Biochemist: The target is a single-stranded DNA-binding protein from a marine sediment metagenome.

Its sequence is: MPIYLNNVTIGGYLVKDPDGSPTKNGLPRAKFIVAVNNPAKKKPDYIRCVAWGERAGQIARYAEKGQGIIVVGELTTTTWPDKHGMNHTTTEIVVEKFNLVGDRPTRVKPGEASVLRPTPPITAE

The starting minibinder is: PFYRFFRYLRIYIRIMINLMRVRLRRRQGDAGAAREERELEQDLRFAGRIMMEVFQEELQEELRRLQ

Modelled complex:
């Protein structure tokens, strides 16, 4: 077997509300961006993340702009040719586990209770 | 029992059928189908991973119930 090791852990803050739109075939998916402060740089690193299945639903329901989050997962790349044949590569973290940290903003998403709720526990793998 | 597993199995099969249709369209000369094929291949991969993950979870639940 070839050598394979692919594990990433980051912590930061959500740039905006997650995009919880499923795929066309109904597969649950959540896409979001984590701003990670790098003390060696003037601006944060913006790291693209994607979650699938049950954890996608949890992220879409409970995470929002400004929420602290820890993400554990793996890096994946996707290469797409444009209409001119030039390849474009996108790198994302595929979420395996996550933890929402700190107090949530008081904003309530549609269909949720208007009272402040505690951060739900992270389901272990 | 295993309700979540069969829900994801249905999604997996739907993706697989649509991928086969897109591959046929590519063989018939539809130049616009290449991106759709790549997207469905990715979706199939992750649907399969989730389906197996959910199966393992529901199997563990069933084994606990039988104790």
């Amino acid at each position: 077997m070839p050598i394979y090791l692919n594990n990433v852990t980051i912590g930061g803050y959500l740039v905006k509300d997650p995009d919880g739109s499923p795929t066309k075939n109904g597969l649950p998916r959540a896409k979001f961006i984590v701003a990670v402060n790098n003390p060696a740089k003037k601006k944060p690193d913006y790291i693209r993340c994607v979650a699938w299945g049950e954890r996608a639903g949890q992220i879409a329901r409970y995470a929002e702009k400004g929420q602290g989050i820890i993400v554990v997962g793996e890096l994946t790349t996707t290469t797409w040719p444009d209409k001119h044949g030039m390849n474009h590569t996108t790198t994302e973290i595929v979420v395996e586990k996550f933890n929402l940290v700190g107090d949530r903003p008081t904003r309530v998403k549609p269909g949720e209770a208007s009272v402040l709720r505690p951060t739900p526990p992270i389901t272990a793998e | 029992p295993f309700y979540r597993f069969f829900r994801y199995l249905r999604i997996y099969i739907r993706i697989m059928i649509n991928l086969m249709r897109v591959r046929l369209r590519r063989r018939q000369g539809d130049a616009g189908a290449a991106r759709e094929e790549r997207e469905l291949e990715q979706d199939l991969r992750f649907a399969g991973r989730i389906m197996m993950e959910v199966f393992q979870e529901e199997l563990q639940e069933e084994l606990r119930r039988l104790q």

Structural biologist: All the structures and outcomes here are computed predictions rather than measurements, so real binding may differ.

Biochemist: The first round gives the binder glutamine in place of Arg35 and valine in place of Phe46, both on its second helix. What happens?

Structural biologist: The variant ranks lower, so the starting design stays the incumbent. Arg35 lies against the target's Trp80, a contact glutamine gives up here. Phe46 spans the target's Trp52 and Val94, whereas the smaller valine meets Trp52 and Leu27. Other contacts with the target's Thr23, Leu27 and Trp80 disappear, suggesting a generally looser fit.

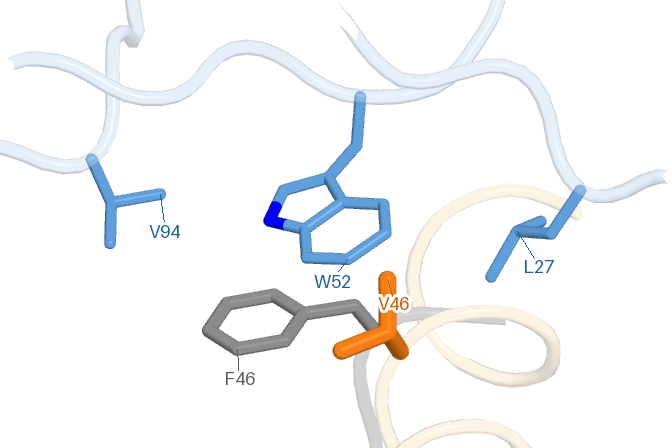
Valine in place of Phe46 near the target's Leu27, Trp52 and Val94, with the old side chain gray, the new one orange and target residues blue. Only one of the repeated predictions is pictured each time, with dashes for its possible hydrogen bonds; some don't hold up in repeat predictions, and the text doesn't count them.

Biochemist: What about aspartate in place of Tyr8, phenylalanine in place of Ile11, valine in place of Ile15 and proline in place of Ile50?

Structural biologist: That is a large predicted loss, with no reliable placement on the target. The original residues cover the target's Asn25, Leu27, Pro28, Trp52 and Gly53, and Tyr8 hydrogen-bonds to its Glu54. Proline may disrupt the second helix, and aspartate may suit a nonpolar patch poorly, but the effects cannot be separated.

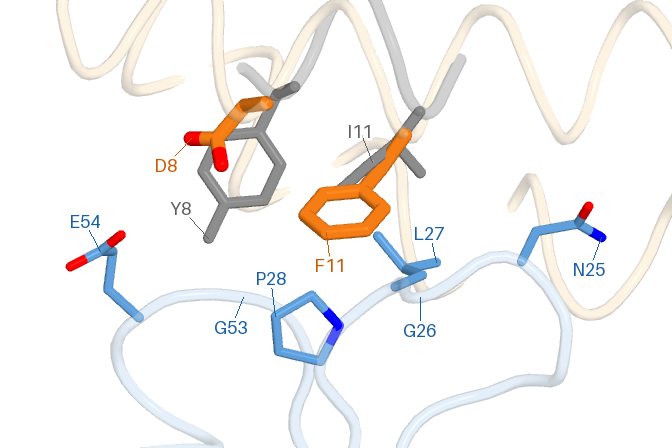
Phenylalanine in place of Ile11 and aspartate in place of Tyr8, overlaid on the earlier pose near the target's Leu27, Pro28 and Glu54.

Biochemist: And phenylalanine in place of Asp43, with lysine in place of Glu53?

Structural biologist: It ranks far lower, and its position is uncertain. In the incumbent, Asp43 touches the target's Thr23 and Glu53 forms a salt bridge with its Arg55. A bulky ring beside a polar loop could be responsible, as could a positive charge facing arginine.

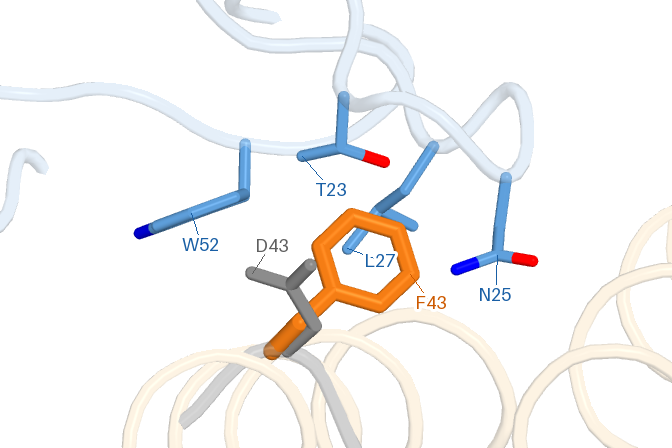
Phenylalanine in place of Asp43, overlaid on the earlier pose near the target's Thr23, Asn25, Leu27 and Trp52.

Biochemist: Suppose glutamine in place of Arg35 comes with glutamate in place of Asp43?

Structural biologist: The pair outperforms the start in silico and becomes the incumbent. Where Asp43 merely touches the target's Thr23, Glu43 hydrogen-bonds to both Thr23 and Asn25. Its extra methylene probably brings the carboxylate within reach of that loop. Gln35 only grazes the target's Trp80, though its share in the outcome is not isolated.

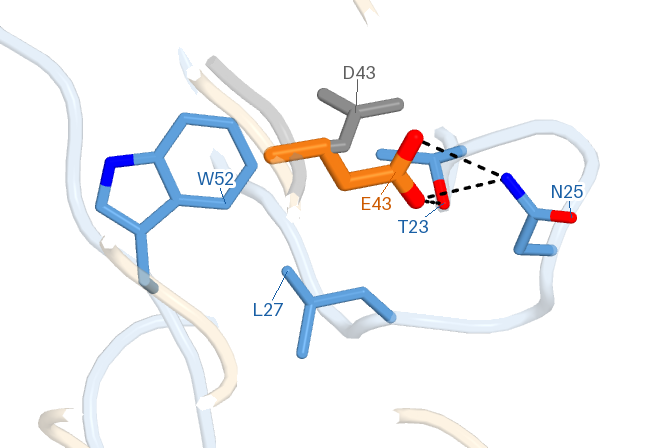
Glutamate in place of Asp43, with the target's Thr23, Asn25, Leu27 and Trp52.

Biochemist: How does tryptophan in place of Phe46 fare, together with aspartate in place of Glu53?

Structural biologist: They are predicted to impair binding. Tryptophan keeps the contacts with the target's Trp52 and Val94 and adds its Glu74, while the shorter Asp53 loses the salt bridge to the target's Arg55. Either substitution could be the cost.

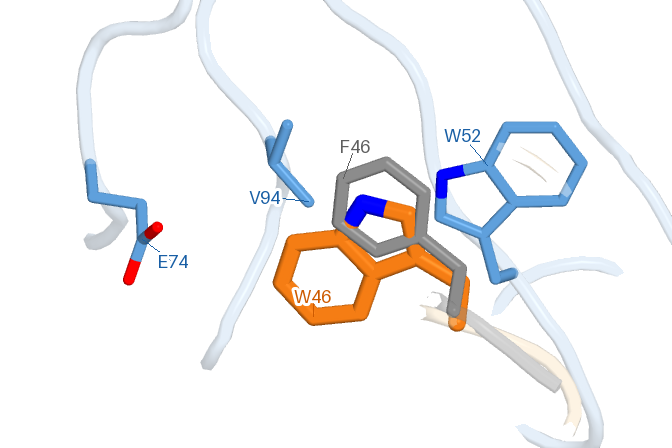
Tryptophan in place of Phe46, with the target's Trp52, Glu74 and Val94.

Biochemist: Next come phenylalanine in place of Tyr8, tyrosine in place of Arg14, leucine in place of Glu43 and leucine in place of Phe46.

Structural biologist: That set underperforms severely in silico, and no dependable complex emerges. Phe8 lacks the hydroxyl that bonds to the backbone of the target's Glu54, and Leu43 cannot make glutamate's bonds to its Thr23 and Asn25. The packing of Arg14 on the target's Asn25, and Phe46 on its Trp52 and Val94, may suffer too.

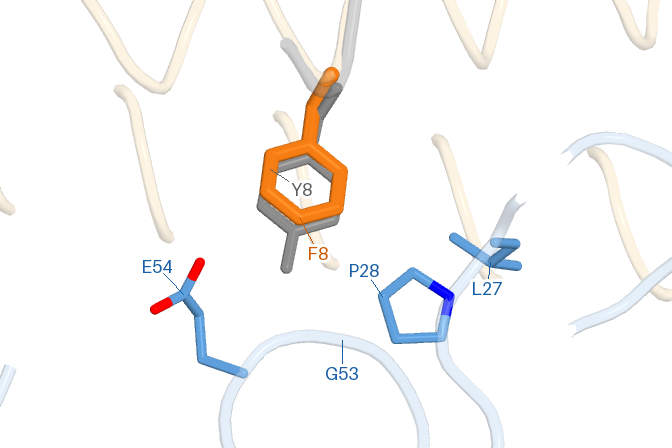
Phenylalanine in place of Tyr8, overlaid on the earlier pose near the target's Leu27, Pro28, Gly53 and Glu54.

Biochemist: What do lysine in place of Arg4 and methionine in place of Phe46 give?

Structural biologist: A predicted gain, and both are carried forward. On the first helix, Arg4 only rests against the target's Glu54, whereas Lys4 forms a salt bridge with it. Met46 stays on the target's Trp52 but leaves its Val94, and the binder's Ala34 and Gln35 settle against the target's Pro81 and Trp80. Better charge pairing and a flexible side chain that adapts to an aromatic ring may both help.

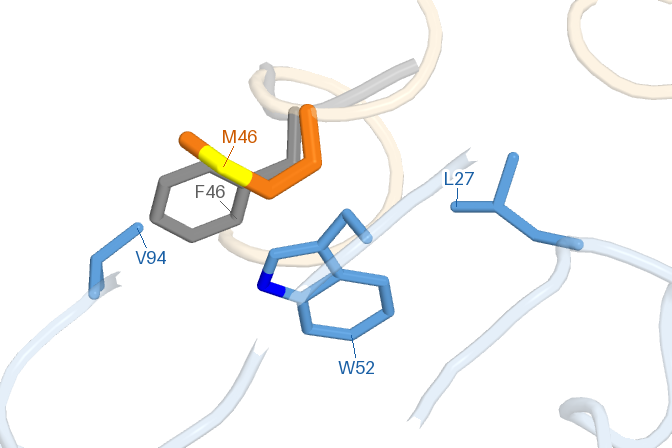
Methionine in place of Phe46, with the target's Leu27, Trp52 and Val94.

Biochemist: Now take methionine in place of Tyr8, leucine in place of Arg14, valine in place of Met46 and leucine in place of Ile50.

Structural biologist: This ranks lower than the incumbent. All four positions still touch the target, but Leu14 cannot reproduce arginine's hydrogen bond to the backbone of its Asn25. The binder's Arg49 also loses its salt bridge to the target's Glu74. Nonpolar packing apparently does not make up for those polar links.

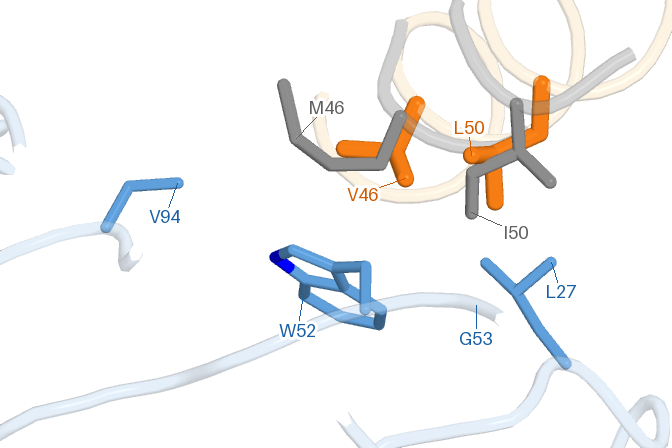
Leucine in place of Ile50 and valine in place of Met46, with the target's Leu27, Trp52, Gly53 and Val94.

Biochemist: And serine in place of Tyr8, with valine in place of Leu40?

Structural biologist: They are predicted to diminish binding. Serine seems too short to reach the target's Leu27 as tyrosine does. Val40 gives up a glancing contact with the target's Asn25, which also loses its hydrogen bond with the binder's Asn18.

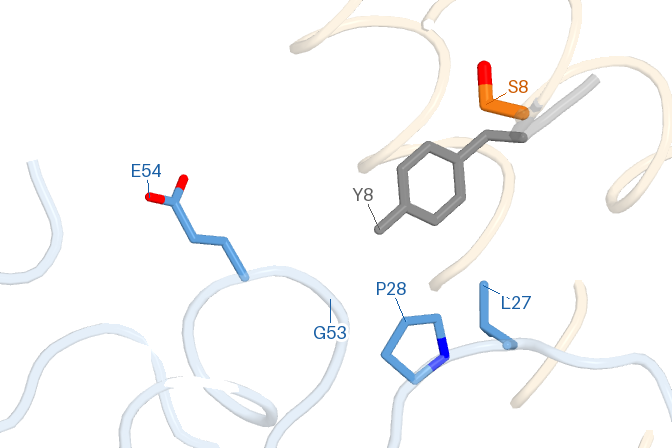
Serine in place of Tyr8, with the target's Leu27, Pro28, Gly53 and Glu54.

Biochemist: What follows from lysine in place of Arg7 and aspartate in place of Gly32?

Structural biologist: The ranking is essentially unchanged, and the incumbent stays. Neither position engages the target consistently, before or after, which probably explains it. Elsewhere, the binder's Glu43 gains contact with the target's Trp52, while Arg14 loses its hydrogen bond to the target's Asn25.

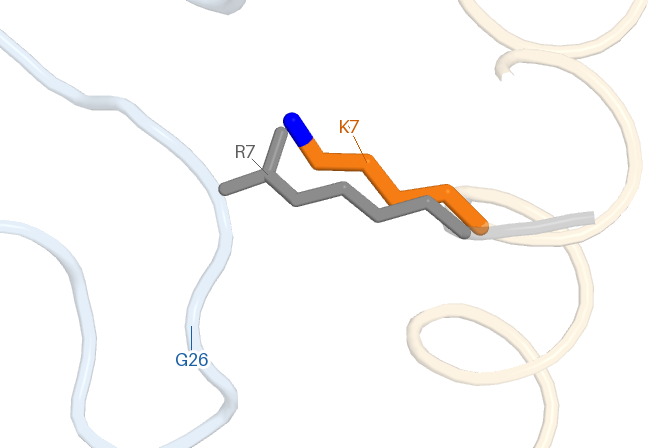
Lysine in place of Arg7, with the target's Gly26.

Biochemist: This round has asparagine in place of Arg14, serine in place of Gln35, leucine in place of Ile50 and tryptophan in place of Glu53.

Structural biologist: The predicted loss is large. Asn14 still hydrogen-bonds to the target's Asn25, and Leu50 still covers its Trp52 and Gly53. However, Ser35 and Ala34 come away from the target's Trp80 and Pro81, and Trp53 loses the link to its Arg55. Losses at widely separated points on the second helix may add up.

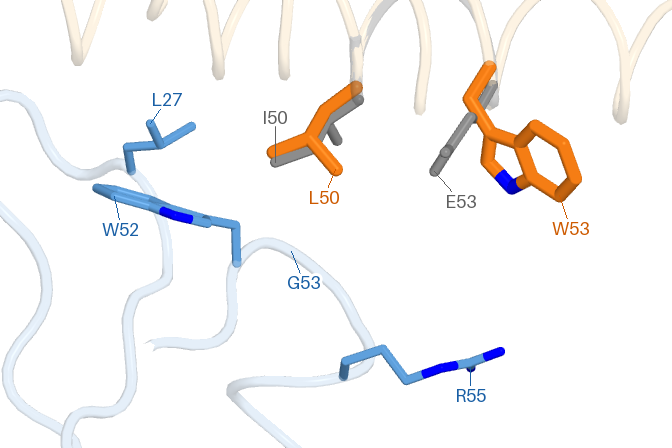
Leucine in place of Ile50 and tryptophan in place of Glu53, with the target's Leu27, Trp52, Gly53 and Arg55.

Biochemist: How about isoleucine in place of Leu40 and glutamine in place of Glu53?

Structural biologist: It ranks about level, so neither is kept. Ile40 drops a faint contact with the target's Asn25, and neutral Gln53 loses the salt bridge to its Arg55. That bridge therefore looks dispensable here, and may not explain the earlier losses involving Glu53.

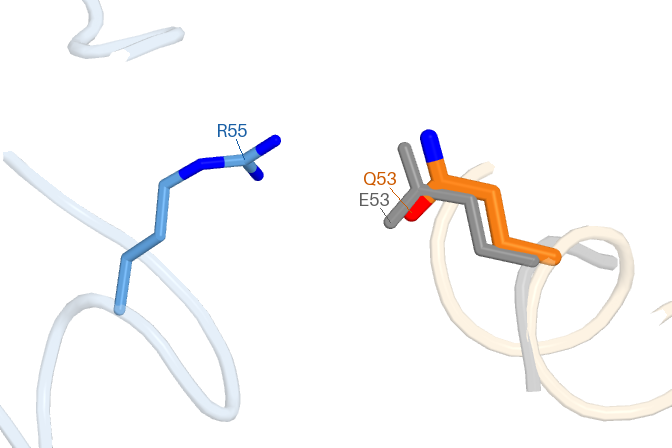
Glutamine in place of Glu53, with the target's Arg55.

Biochemist: And methionine in place of Ala34, with histidine in place of Ile50?

Structural biologist: That pair underperforms in silico. Met34 touches the target's Pro81 just as alanine does. His50 keeps the target's Gly53 but trades its Trp52 for Glu54. The rigid, polar ring may fit poorly there, though new hydrogen bonds appear elsewhere and the contacts do not settle the cause.

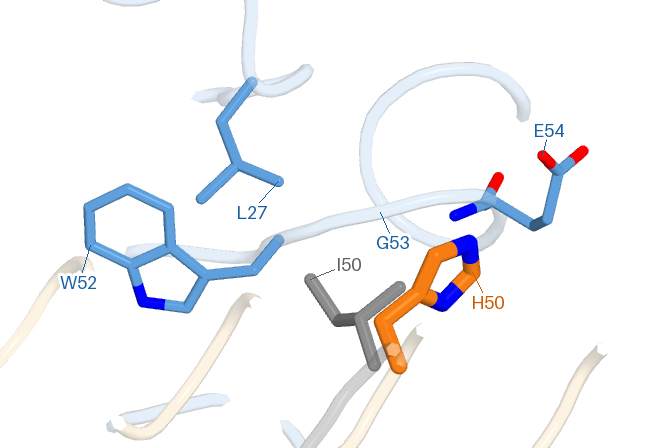
Histidine in place of Ile50, with the target's Leu27, Trp52, Gly53 and Glu54.

Biochemist: What happens with phenylalanine in place of Tyr8 and arginine in place of Glu36?

Structural biologist: Predicted binding is about the same, and the incumbent holds. Phe8 lies against the target's Leu27 as tyrosine does, while Arg36 brushes its Lys24 from a previously disengaged position. The ring seems sufficient here without the hydroxyl, pointing toward the other substitutions in the earlier Phe8 round.

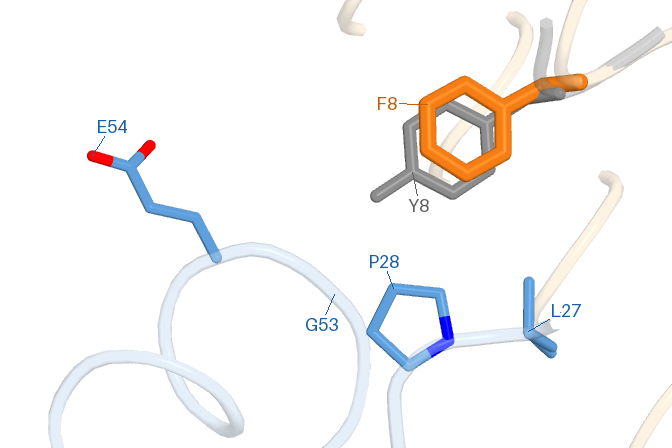
Phenylalanine in place of Tyr8, with the target's Leu27, Pro28, Gly53 and Glu54.

Biochemist: Consider leucine in place of Tyr8, leucine in place of Ile15, asparagine in place of Gln35 and methionine in place of Glu36.

Structural biologist: Together they are predicted to impair binding greatly. Leu15 and Asn35 keep their contacts and Met36 has no lasting one, but Leu8 scarcely reaches the target's Leu27. The binder's Ile11 also leaves that leucine, and its Arg14 and Glu43 stop packing against the target's Asn25. The fit around this loop appears to loosen.

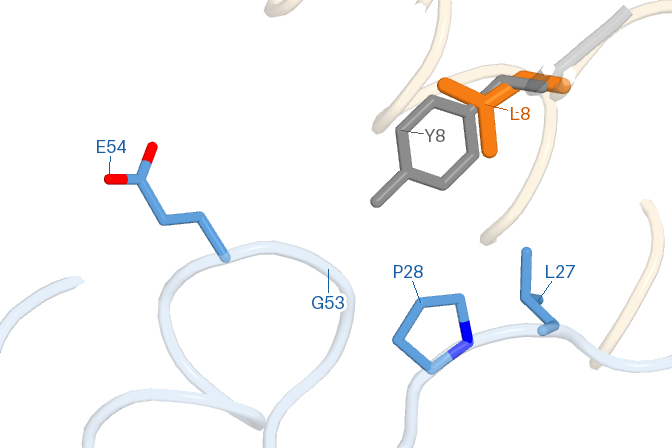
Leucine in place of Tyr8, with the target's Leu27, Pro28, Gly53 and Glu54.

Biochemist: Then there are histidine in place of Phe6, methionine in place of Ile17, alanine in place of Arg38 and serine in place of Ile50.

Structural biologist: They are predicted to boost binding, and all four enter the incumbent. Their own contacts do not explain why. Positions 6 and 17 stay off the target, Ala38 only skims the target's Thr78 where arginine packs, and Ser50 makes lighter contact with its Trp52 and Gly53. Meanwhile, the binder's Tyr8 gains the target's Gly53 and a hydrogen bond to the backbone of its Glu54, against which Lys4 now packs. Smaller side chains may let the first helix seat more closely.

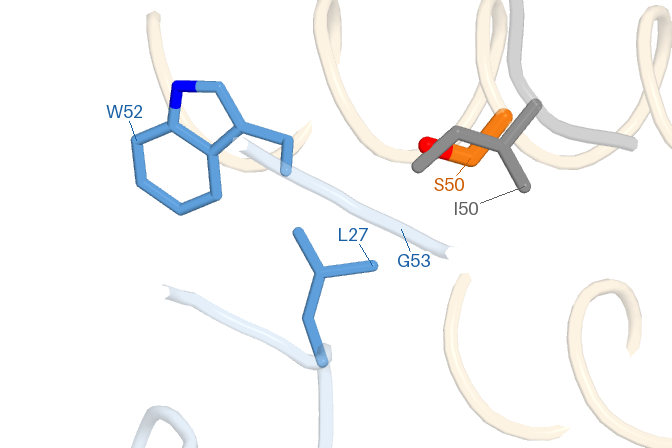
Serine in place of Ile50, with the target's Leu27, Trp52 and Gly53.

Biochemist: What about histidine in place of Tyr8 and tyrosine in place of Ile11?

Structural biologist: The result is a predicted loss. Tyr8 covers the target's Leu27, Pro28 and Gly53 and hydrogen-bonds to its Glu54, while the smaller His8 only grazes Leu27 and Gly53. Tyr11 adds the target's Pro28 to isoleucine's contacts, apparently without compensating. The binder's Glu57 also approaches the target's Glu54, which may repel it.

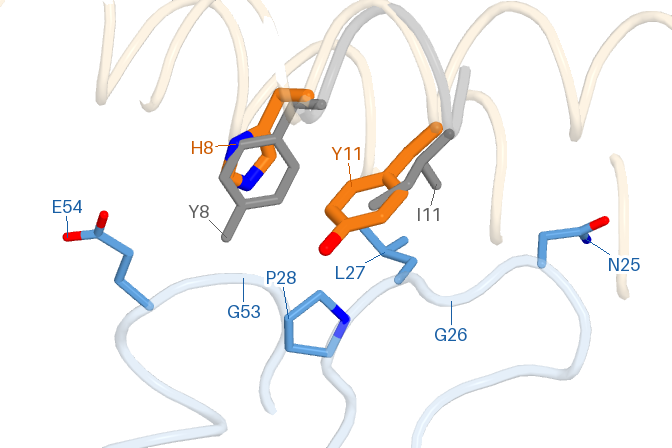
Tyrosine in place of Ile11 and histidine in place of Tyr8, with the target's Gly26, Leu27, Pro28, Gly53 and Glu54.

Biochemist: And aspartate in place of Tyr8, with leucine in place of Glu43?

Structural biologist: It ranks far lower, with no trustworthy bound arrangement. The pair removes both the ring lying on the target's Leu27 and Pro28 and the carboxylate bonding to its Thr23 and Asn25. A charge on the nonpolar patch and a hydrocarbon beside the polar one are both plausible mismatches.

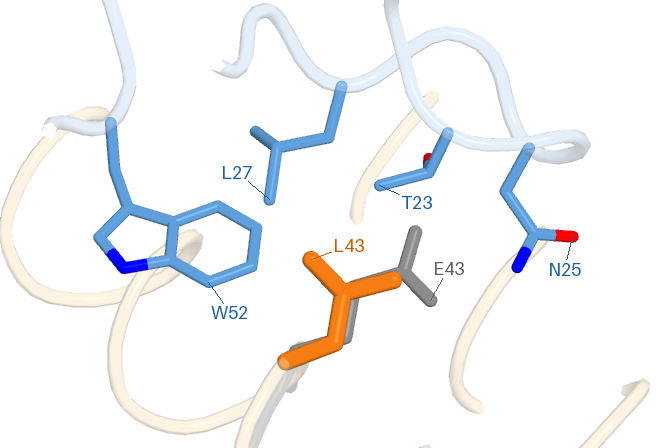
Leucine in place of Glu43, overlaid on the earlier pose near the target's Thr23, Asn25, Leu27 and Trp52.

Biochemist: How do isoleucine in place of Leu40 and aspartate in place of Glu43 compare?

Structural biologist: They underperform by a wide margin in silico. Asp43 keeps the charge and touches the target's Thr23, but loses the hydrogen bonds and the packing against its Asn25 and Leu27. Ile40 sheds only a marginal contact with that asparagine and appears in an earlier neutral round, so the shorter acid is the likelier cause.

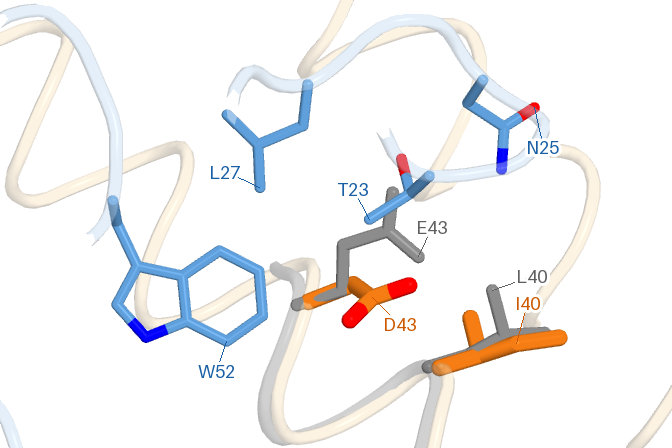
Aspartate in place of Glu43 and isoleucine in place of Leu40, with the target's Thr23, Asn25, Leu27 and Trp52.

Biochemist: Which design is best overall?

Structural biologist: The one carrying Lys4, His6, Met17, Gln35, Ala38, Glu43, Met46 and Ser50. It ranks far higher than the start, and its interface is predicted with confidence.

Its sequence is: PFYKFHRYLRIYIRIMMNLMRVRLRRRQGDAGAAQEEAELEQELRMAGRSMMEVFQEELQEELRRLQ

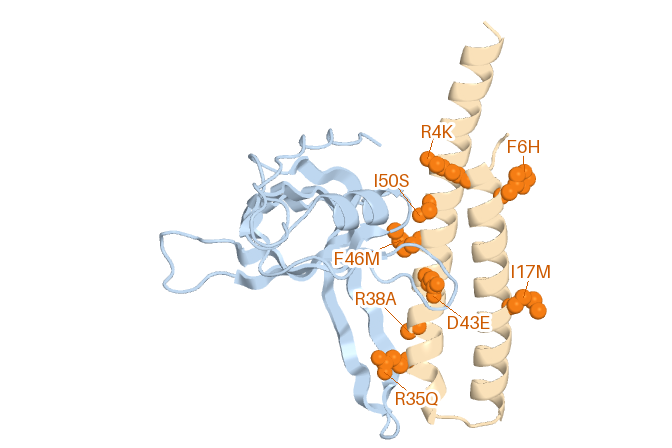
The whole final complex, with the target pale blue, the binder pale orange and side chains that differ from the start as orange spheres.

Biochemist: So what does this target want from a binder?

Structural biologist: The predictions favor a close fit around the target's loop from Thr23 to Pro28. That means glutamate at binder position 43, long enough to hydrogen-bond there, and a six-membered aromatic ring at position 8, where tyrosine can also bond to the target's Glu54. The binder's Ile11 and Ile15 supply nonpolar packing, and its Arg14 and Asn18 add hydrogen bonds to the target's Asn25.

The favored design also sets Lys4 against the target's Glu54, Gln35 against its Trp80, flexible Met46 against its Trp52 and Val94, and Arg49 against its Glu74, with small residues at binder positions 38 and 50. None of these is tested alone. The salt bridge from the binder's Glu53 appears optional.

The predictions disfavor designs with a shorter or nonpolar residue at binder position 43, a small, charged or aliphatic one at 8, or proline within the second helix.